Engineer: The target is the IS66 family insertion sequence element accessory protein TnpB from an unclassified Pseudanabaena, or possibly one domain of it.

Target sequence: MLVPLNVGLYVSRDPADFRKQSDGLCGLVRNCLGREPSDQCLYIFFNRRRDQVKIVYYSPGGYCLWWKRLESGSFAGIDVEGSLPYVTITSTELLDLLGNKTVSGRGFPGFSPIYATSK

Starting minibinder: MKRIIAVFQFEGKKRSYIRVEFDDGEVKIINLTTYSKEEQLENFLKVMALMMKGEVSESELPN

Folding the sequences together gives this model.
């Protein structure tokens, strides 16, 4: 399994209006998440139904939009306690999220500070 | 060389695909319908890595 991501990965806690494109989602990163969308991190949003995910990323030359839509099922929710409007995840957690369309009744796999400090 | 500006993945019962849009207006469709779920994820991650890289050639994309 390829794990190509060595950047910050931030998942918005609130759903986003998926009529937005990269510019609109960049606005959410600044105004709702309080981060700079050009900071070379992945910003991950789900719609209210959680059958779609969109990721905004600044690649050399401009902002890019990646999104996935499920015909059936939904992405797992977030089950990580915190006060920030986003959750920081690992690349392994992103892979689980993207492949986790059939898990029902379970929350999003949590990120543990103890787990992160093992570096 | 060109830059990927948008990637859309559809995962459905009868068809699955990735649509890649380049900065020159070209679009490439990668049909994943016959792929296993593991292969679909692998192809998706490959395209995502290319999007993050910046400039790519079409020969670098999955078939």
């Amino acid at each position: 399994m390829l794990v190509p991501l060595n950047v910050g990965l931030y998942v918005s806690r609130d759903p986003a209006d998926f009529r937005k494109q990269s510019d609109g989602l960049c606005g959410l990163v600044r105004n709702c998440l309080g981060r700079e969308p050009s900071d070379q991190c992945l910003y991950i949003f789900f719609n209210r139904r959680r059958d779609q995910v969109k990721i905004v990323y600044y690649s050399p030359g401009g902002y890019c939009l990646w999104w996935k839509r499920l015909e059936s099922g939904s992405f797992a929710g977030i089950d990580v306690e915190g006060s920030l409007p986003y959750v920081t995840i690992t690349s392994t957690e992103l892979l689980d999220l993207l492949g986790n369309k059939t898990v029902s009744g379970r929350g999003f796999p949590g990120f543990s500070p103890i787990y992160a400090t093992s570096k | 060389m060109k830059r990927i500006i948008a990637v859309f993945q559809f995962e459905g019962k009868k068809r699955s695909y990735i649509r890649v849009e380049f900065d020159d207006g070209e679009v490439k469709i990668i049909n994943l319908t016959t792929y296993s779920k593991e292969e679909q994820l692998e192809n998706f991650l490959k395209v995502m890595a290319l999007m993050m890289k910046g400039e790519v050639s079409e020969s670098e994309l999955p078939n």

Analyst: Every structure here, and every gain, loss or neutral effect, is a computational estimate rather than a measurement.

Engineer: Does the binder's A6E mutant lose affinity for the target?

Analyst: No, predicted affinity is preserved. Ala6, on the binder's first strand, only grazes target Leu65. Glutamate rests against that leucine and hydrogen-bonds to target Trp67, but the added contacts bring no clear advantage. The starting design remains the running best.

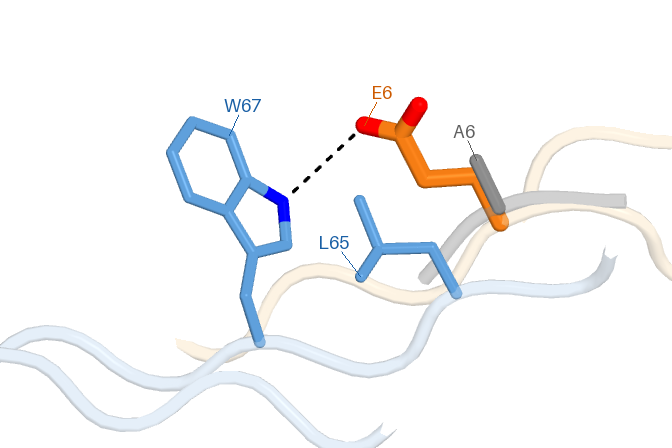
A6E, with the old side chain in gray, the new one in orange, and target Leu65 and Trp67 in blue. Dashes in these pictures mark polar contacts in a single prediction; the text follows the consensus of the predictions, so the two can differ.

Engineer: How would you rate Q9L as an edit?

Analyst: Harmful, most likely, as predicted binding falls. Binder Gln9 forms backbone hydrogen bonds with target Trp67 and Arg69 and lies against Lys68. Leucine keeps all of these, so the local contacts don't explain the drop. Farther away, binder Met52 loses touch with target Leu42.

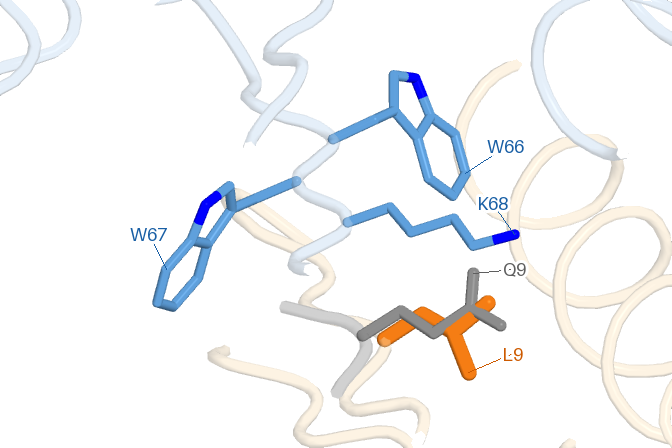
Q9L beside target Trp66, Trp67 and Lys68.

Engineer: Is binding lost with F10K?

Analyst: Yes, predicted binding declines. Phe10, on the same binder strand, leans on target Arg69 and Glu71. The lysine cannot be placed reliably, but trading a broad ring for a positive charge near an arginine is a plausible cost.

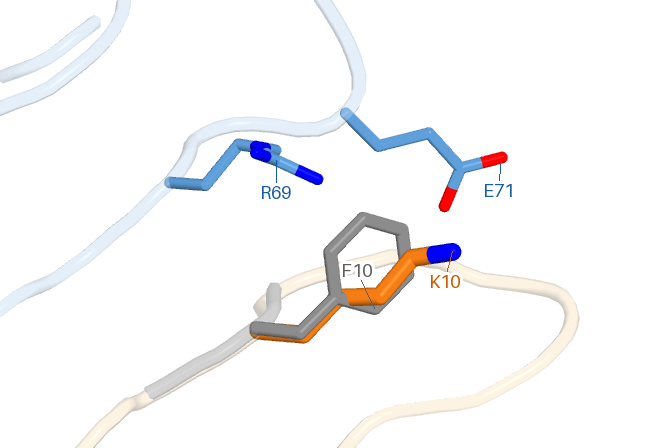
F10K with target Arg69 and Glu71.

Engineer: Does the R3A mutant lose affinity?

Analyst: Yes, computed affinity drops. From a binder loop, Arg3 hydrogen-bonds to target Ser59 and the backbone of Gly62, while lying across Gly61 and Gly62. Alanine makes no lasting contact, and the backbone pairing of binder Ile5 with target Leu65 also goes. Arginine may pin down this end of the strand.

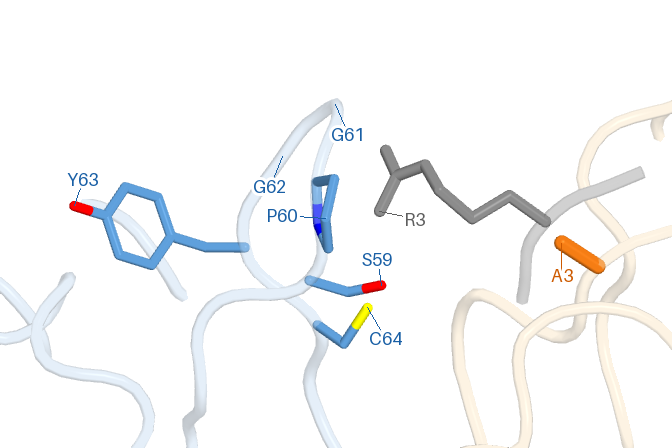
R3A near the target segment from Ser59 to Cys64.

Engineer: Rate Q9W for its effect on binding.

Analyst: Most likely neutral, by the predictions. Tryptophan retains glutamine's backbone bonds and its contact with target Lys68, while binder Met51 picks up target Tyr57. Since tryptophan is tolerated where leucine is not, simply losing glutamine's amide cannot account for both results.

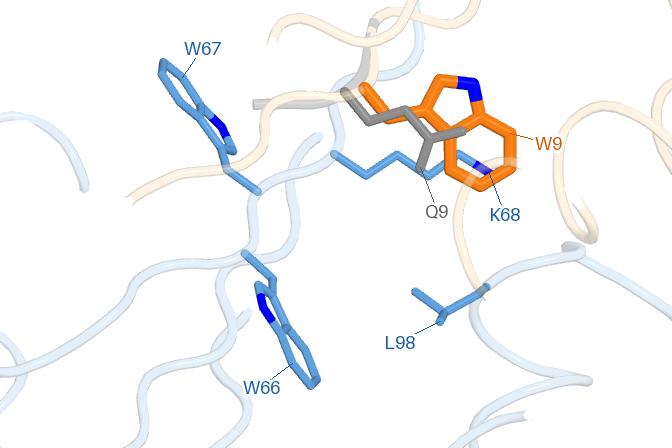
Q9W among target Trp66, Trp67, Lys68 and Leu98.

Engineer: Is binding lost with R3H?

Analyst: Yes, modelled binding weakens. Histidine holds none of arginine's contacts with target Ser59, Gly61 and Gly62, and binder Met52 parts from target Leu42. Taken with the alanine mutant, this suggests that the site needs arginine's reach and multiple hydrogen-bond donors.

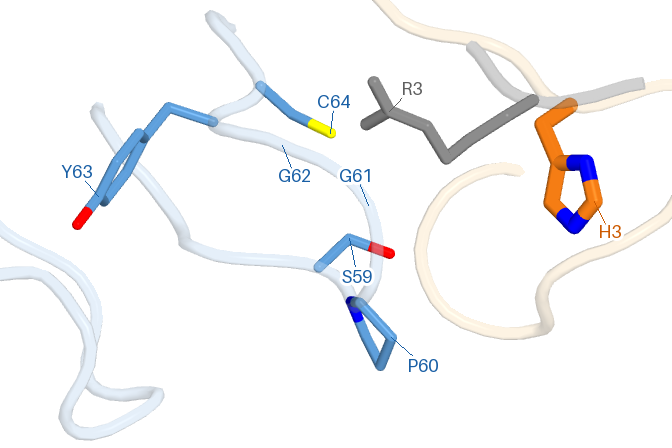
R3H alongside target residues Ser59 through Cys64.

Engineer: Does the E11Y mutant lose affinity?

Analyst: Yes, the predicted loss is large. Glu11, on the binder strand, forms salt bridges with target Lys68 and Lys101, touches Leu70, and pairs its backbone with Arg69 and Glu71. The tyrosine mutant has no dependable structure. Removing a negative charge beside two lysines is a likely cause, though added bulk could also matter.

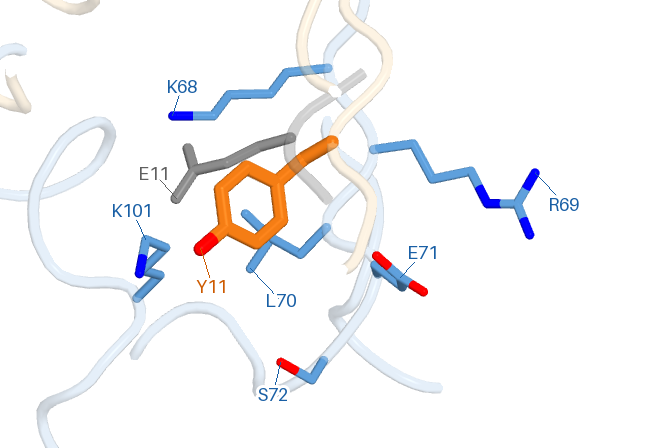
E11Y laid onto the earlier design's pose, near target Lys68, Arg69, Leu70, Glu71 and Lys101.

Engineer: How does F8V rate?

Analyst: Probably harmful, with weaker binding expected. The binder strand's Phe8 spans target Trp67 and Arg69, whereas valine reaches only the tryptophan. An aromatic face suits both an indole ring and arginine's flat, charged tip, and valine seems too small to serve both.

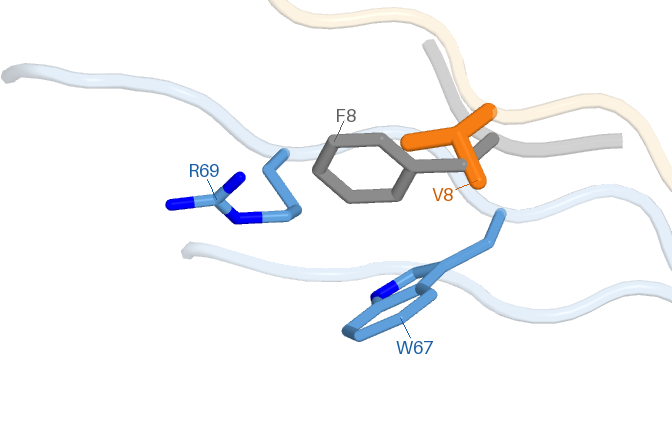
F8V next to target Trp67 and Arg69.

Engineer: Is binding lost with A6V?

Analyst: No, it's preserved in the prediction. Valine turns alanine's glancing contact with target Leu65 into a fuller one. As with glutamate, that makes little difference, so the starting design stays the running best.

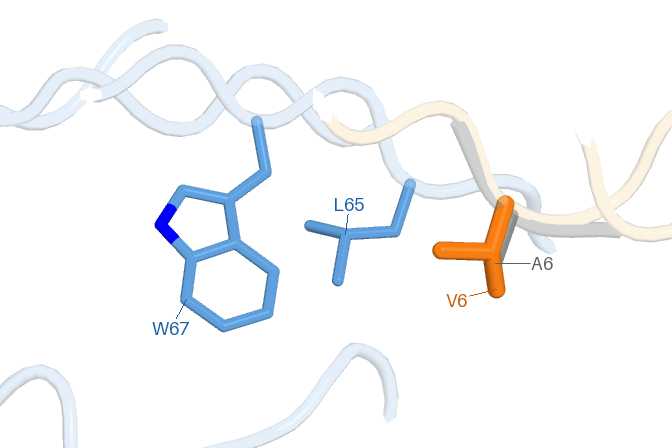
A6V with target Leu65 and Trp67.

Engineer: Does the K13G mutant give up affinity?

Analyst: Yes, it is predicted to bind less well. Lys13, in a binder loop, rests on target Glu71 and hydrogen-bonds to it through the binder backbone. The arrangement with glycine is uncertain. Removing the side chain may sacrifice packing and make the loop too flexible.

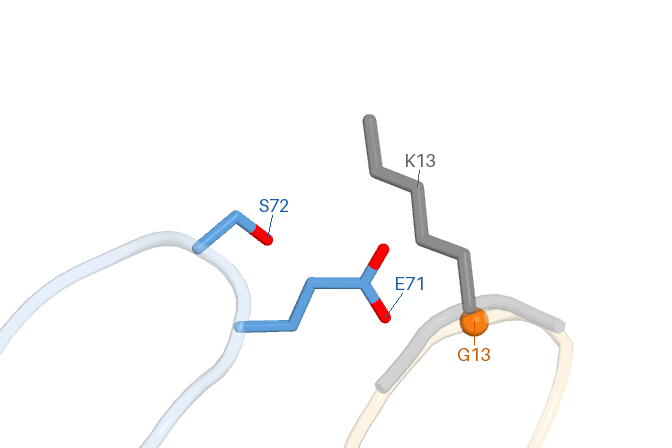
K13G near target Glu71 and Ser72.

Engineer: Rate G12Y as a change to the binder.

Analyst: Very harmful, according to the prediction. Gly12, in the same binder loop, only brushes target Glu71, and no trustworthy placement emerges for tyrosine. The contacts say little here. The loop may need a backbone shape that glycine adopts easily, or it may lack room for a ring.

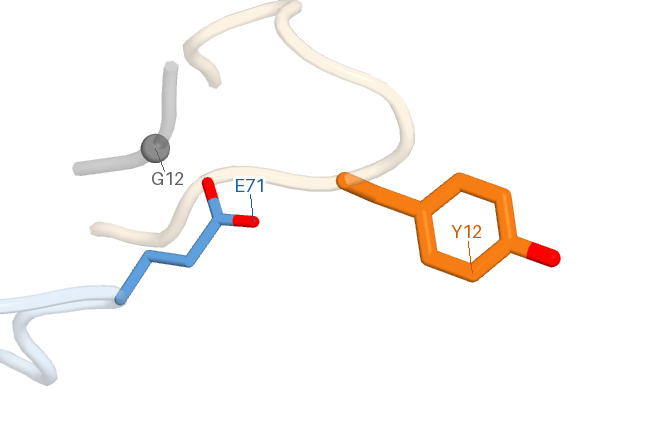
G12Y laid onto the earlier design's pose, beside target Glu71.

Engineer: Is binding lost with L45A?

Analyst: No, predicted binding rises greatly. Leu45, on the binder's first helix, contacts target Leu2 and Leu95, and alanine keeps only Leu2. Binder Leu41 now meets Leu95 instead, while binder Gln9 gains contact with target Trp66 and a hydrogen bond to the backbone of target Leu98. Binder Glu11 loses target Leu70. The smaller side chain may let the surrounding interface settle more snugly. This mutant becomes the running best, and L45A is carried forward.

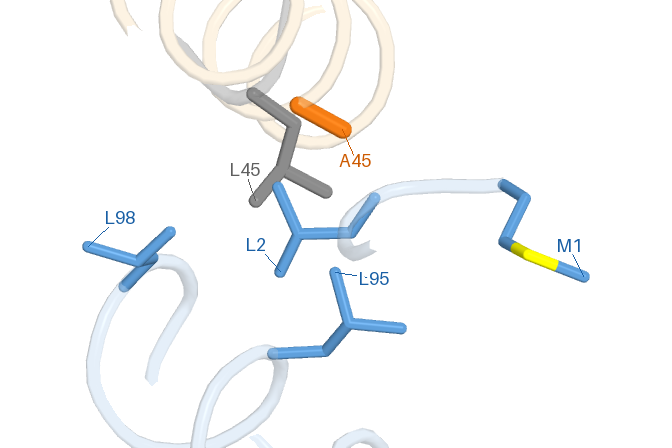
L45A among target Met1, Leu2, Leu95 and Leu98.

Engineer: On that background, does the M48I mutant lose affinity?

Analyst: Yes, computed affinity falls sharply. Met48, on the binder helix, touches target Trp66 and Leu98, but isoleucine keeps only Trp66. Binder Arg3 also loses its hold on target Gly62, and binder Gln9 its hydrogen bond to Trp66, although binder Leu41 gains target Gly99. Branched isoleucine probably cannot fit where long, flexible methionine does.

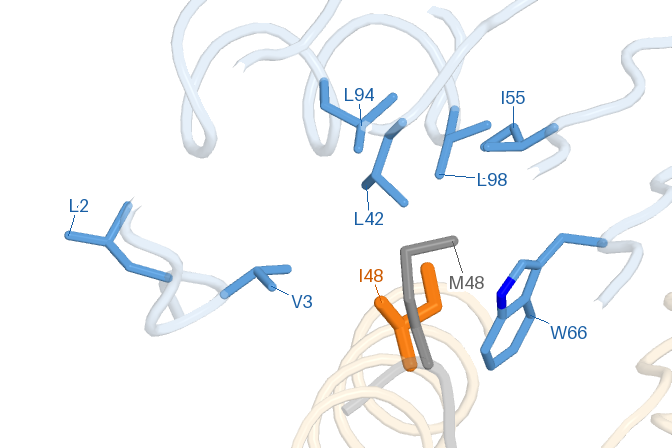
M48I with target residues including Trp66, Leu94 and Leu98.

Engineer: What is your rating of V7S?

Analyst: Most likely very harmful, given a steep predicted drop. Serine keeps the binder strand's backbone bonds to target Leu65 and Trp67, but replaces valine's packing against Trp66 with a hydrogen bond. Binder Arg3 and Gln9 suffer the same losses as with M48I. New contacts from binder Glu11, Met48 and Met51 to target Leu70, Ile55 and Tyr57, respectively, don't compensate. This part of Trp66 appears to prefer a nonpolar neighbour.

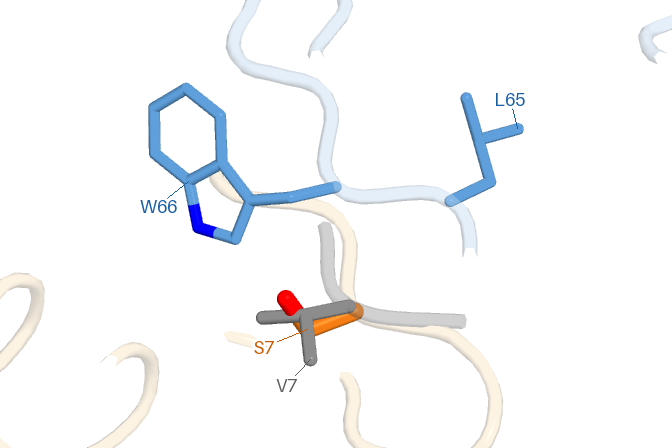
V7S beside target Leu65 and Trp66.

Engineer: Is binding lost with K13H?

Analyst: No, a gain is predicted. In the running best, binder Lys13 hydrogen-bonds through its backbone to target Glu71, and histidine does the same, so the contacts leave the gain unexplained. Since glycine did harm here, the side chain may influence the loop's shape. K13H joins L45A in the running best.

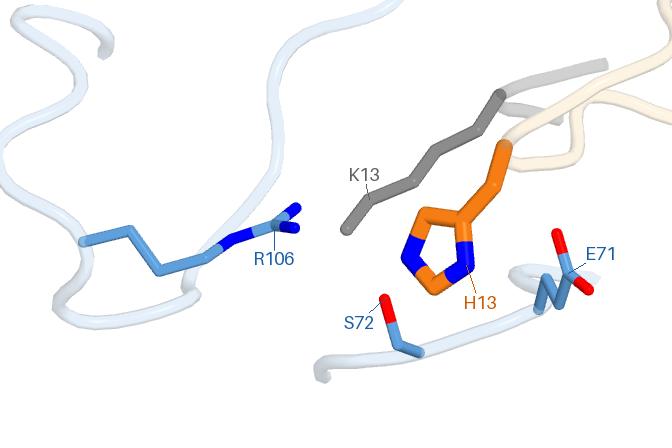
K13H near target Glu71, Ser72 and Arg106.

Engineer: Does the F8Y mutant lose affinity?

Analyst: No, modelled affinity holds about level. Tyrosine covers target Trp67 and Arg69 just as phenylalanine does, which fits the idea that the ring supplies what valine lacked. The running best keeps Phe8.

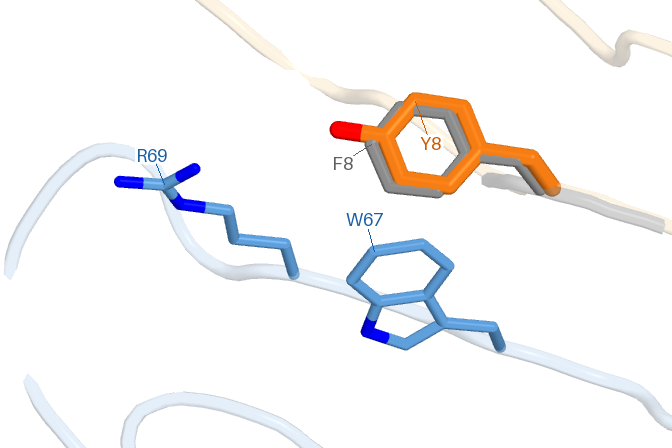
F8Y with target Trp67 and Arg69.

Engineer: Which design is best overall?

Analyst: L45A/K13H, which is predicted to bind far better than the start and has a confidently modelled interface.

Its sequence is: MKRIIAVFQFEGHKRSYIRVEFDDGEVKIINLTTYSKEEQLENFAKVMALMMKGEVSESELPN

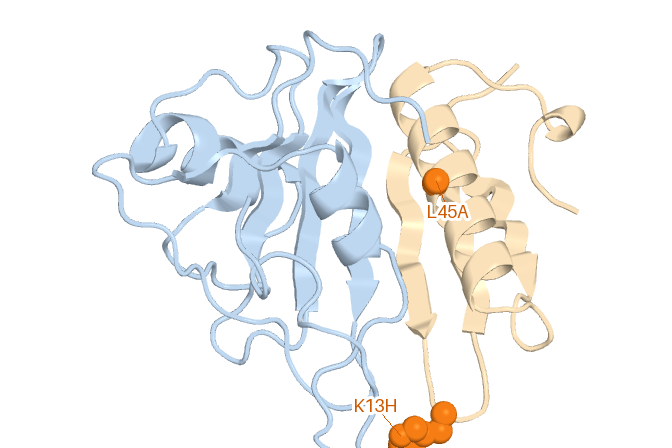
The whole final complex, with the target in pale blue, the binder in pale orange, and the L45A/K13H side chains as orange spheres.

Engineer: What does this target want from a binder?

Analyst: The predictions favor a strand whose backbone, at Ile5, Val7 and Gln9, pairs with target Leu65, Trp67 and Arg69. Along it, they favor nonpolar Val7 against target Trp66, an aromatic ring at position 8, Phe10 against target Glu71, and acidic Glu11 beside target Lys68. In the flanking binder loops, they prefer Arg3 reaching target Ser59 through Gly62, glycine at 12 and histidine at 13. Binder position 6 tolerates glutamate or valine, and position 9 accepts tryptophan but not leucine.

On the binder helix, they favor a hydrophobic face. Leu41, Phe44, Val47, Met48, Met51 and Met52 together cover a target patch that includes Tyr57, Trp66, Leu95 and Leu98, with small alanine preferred over leucine at binder position 45. They argue against shortening Arg3 or Phe8, making position 7 polar, and placing lysine at 10, tyrosine at 11 or 12, glycine at 13 or isoleucine at 48.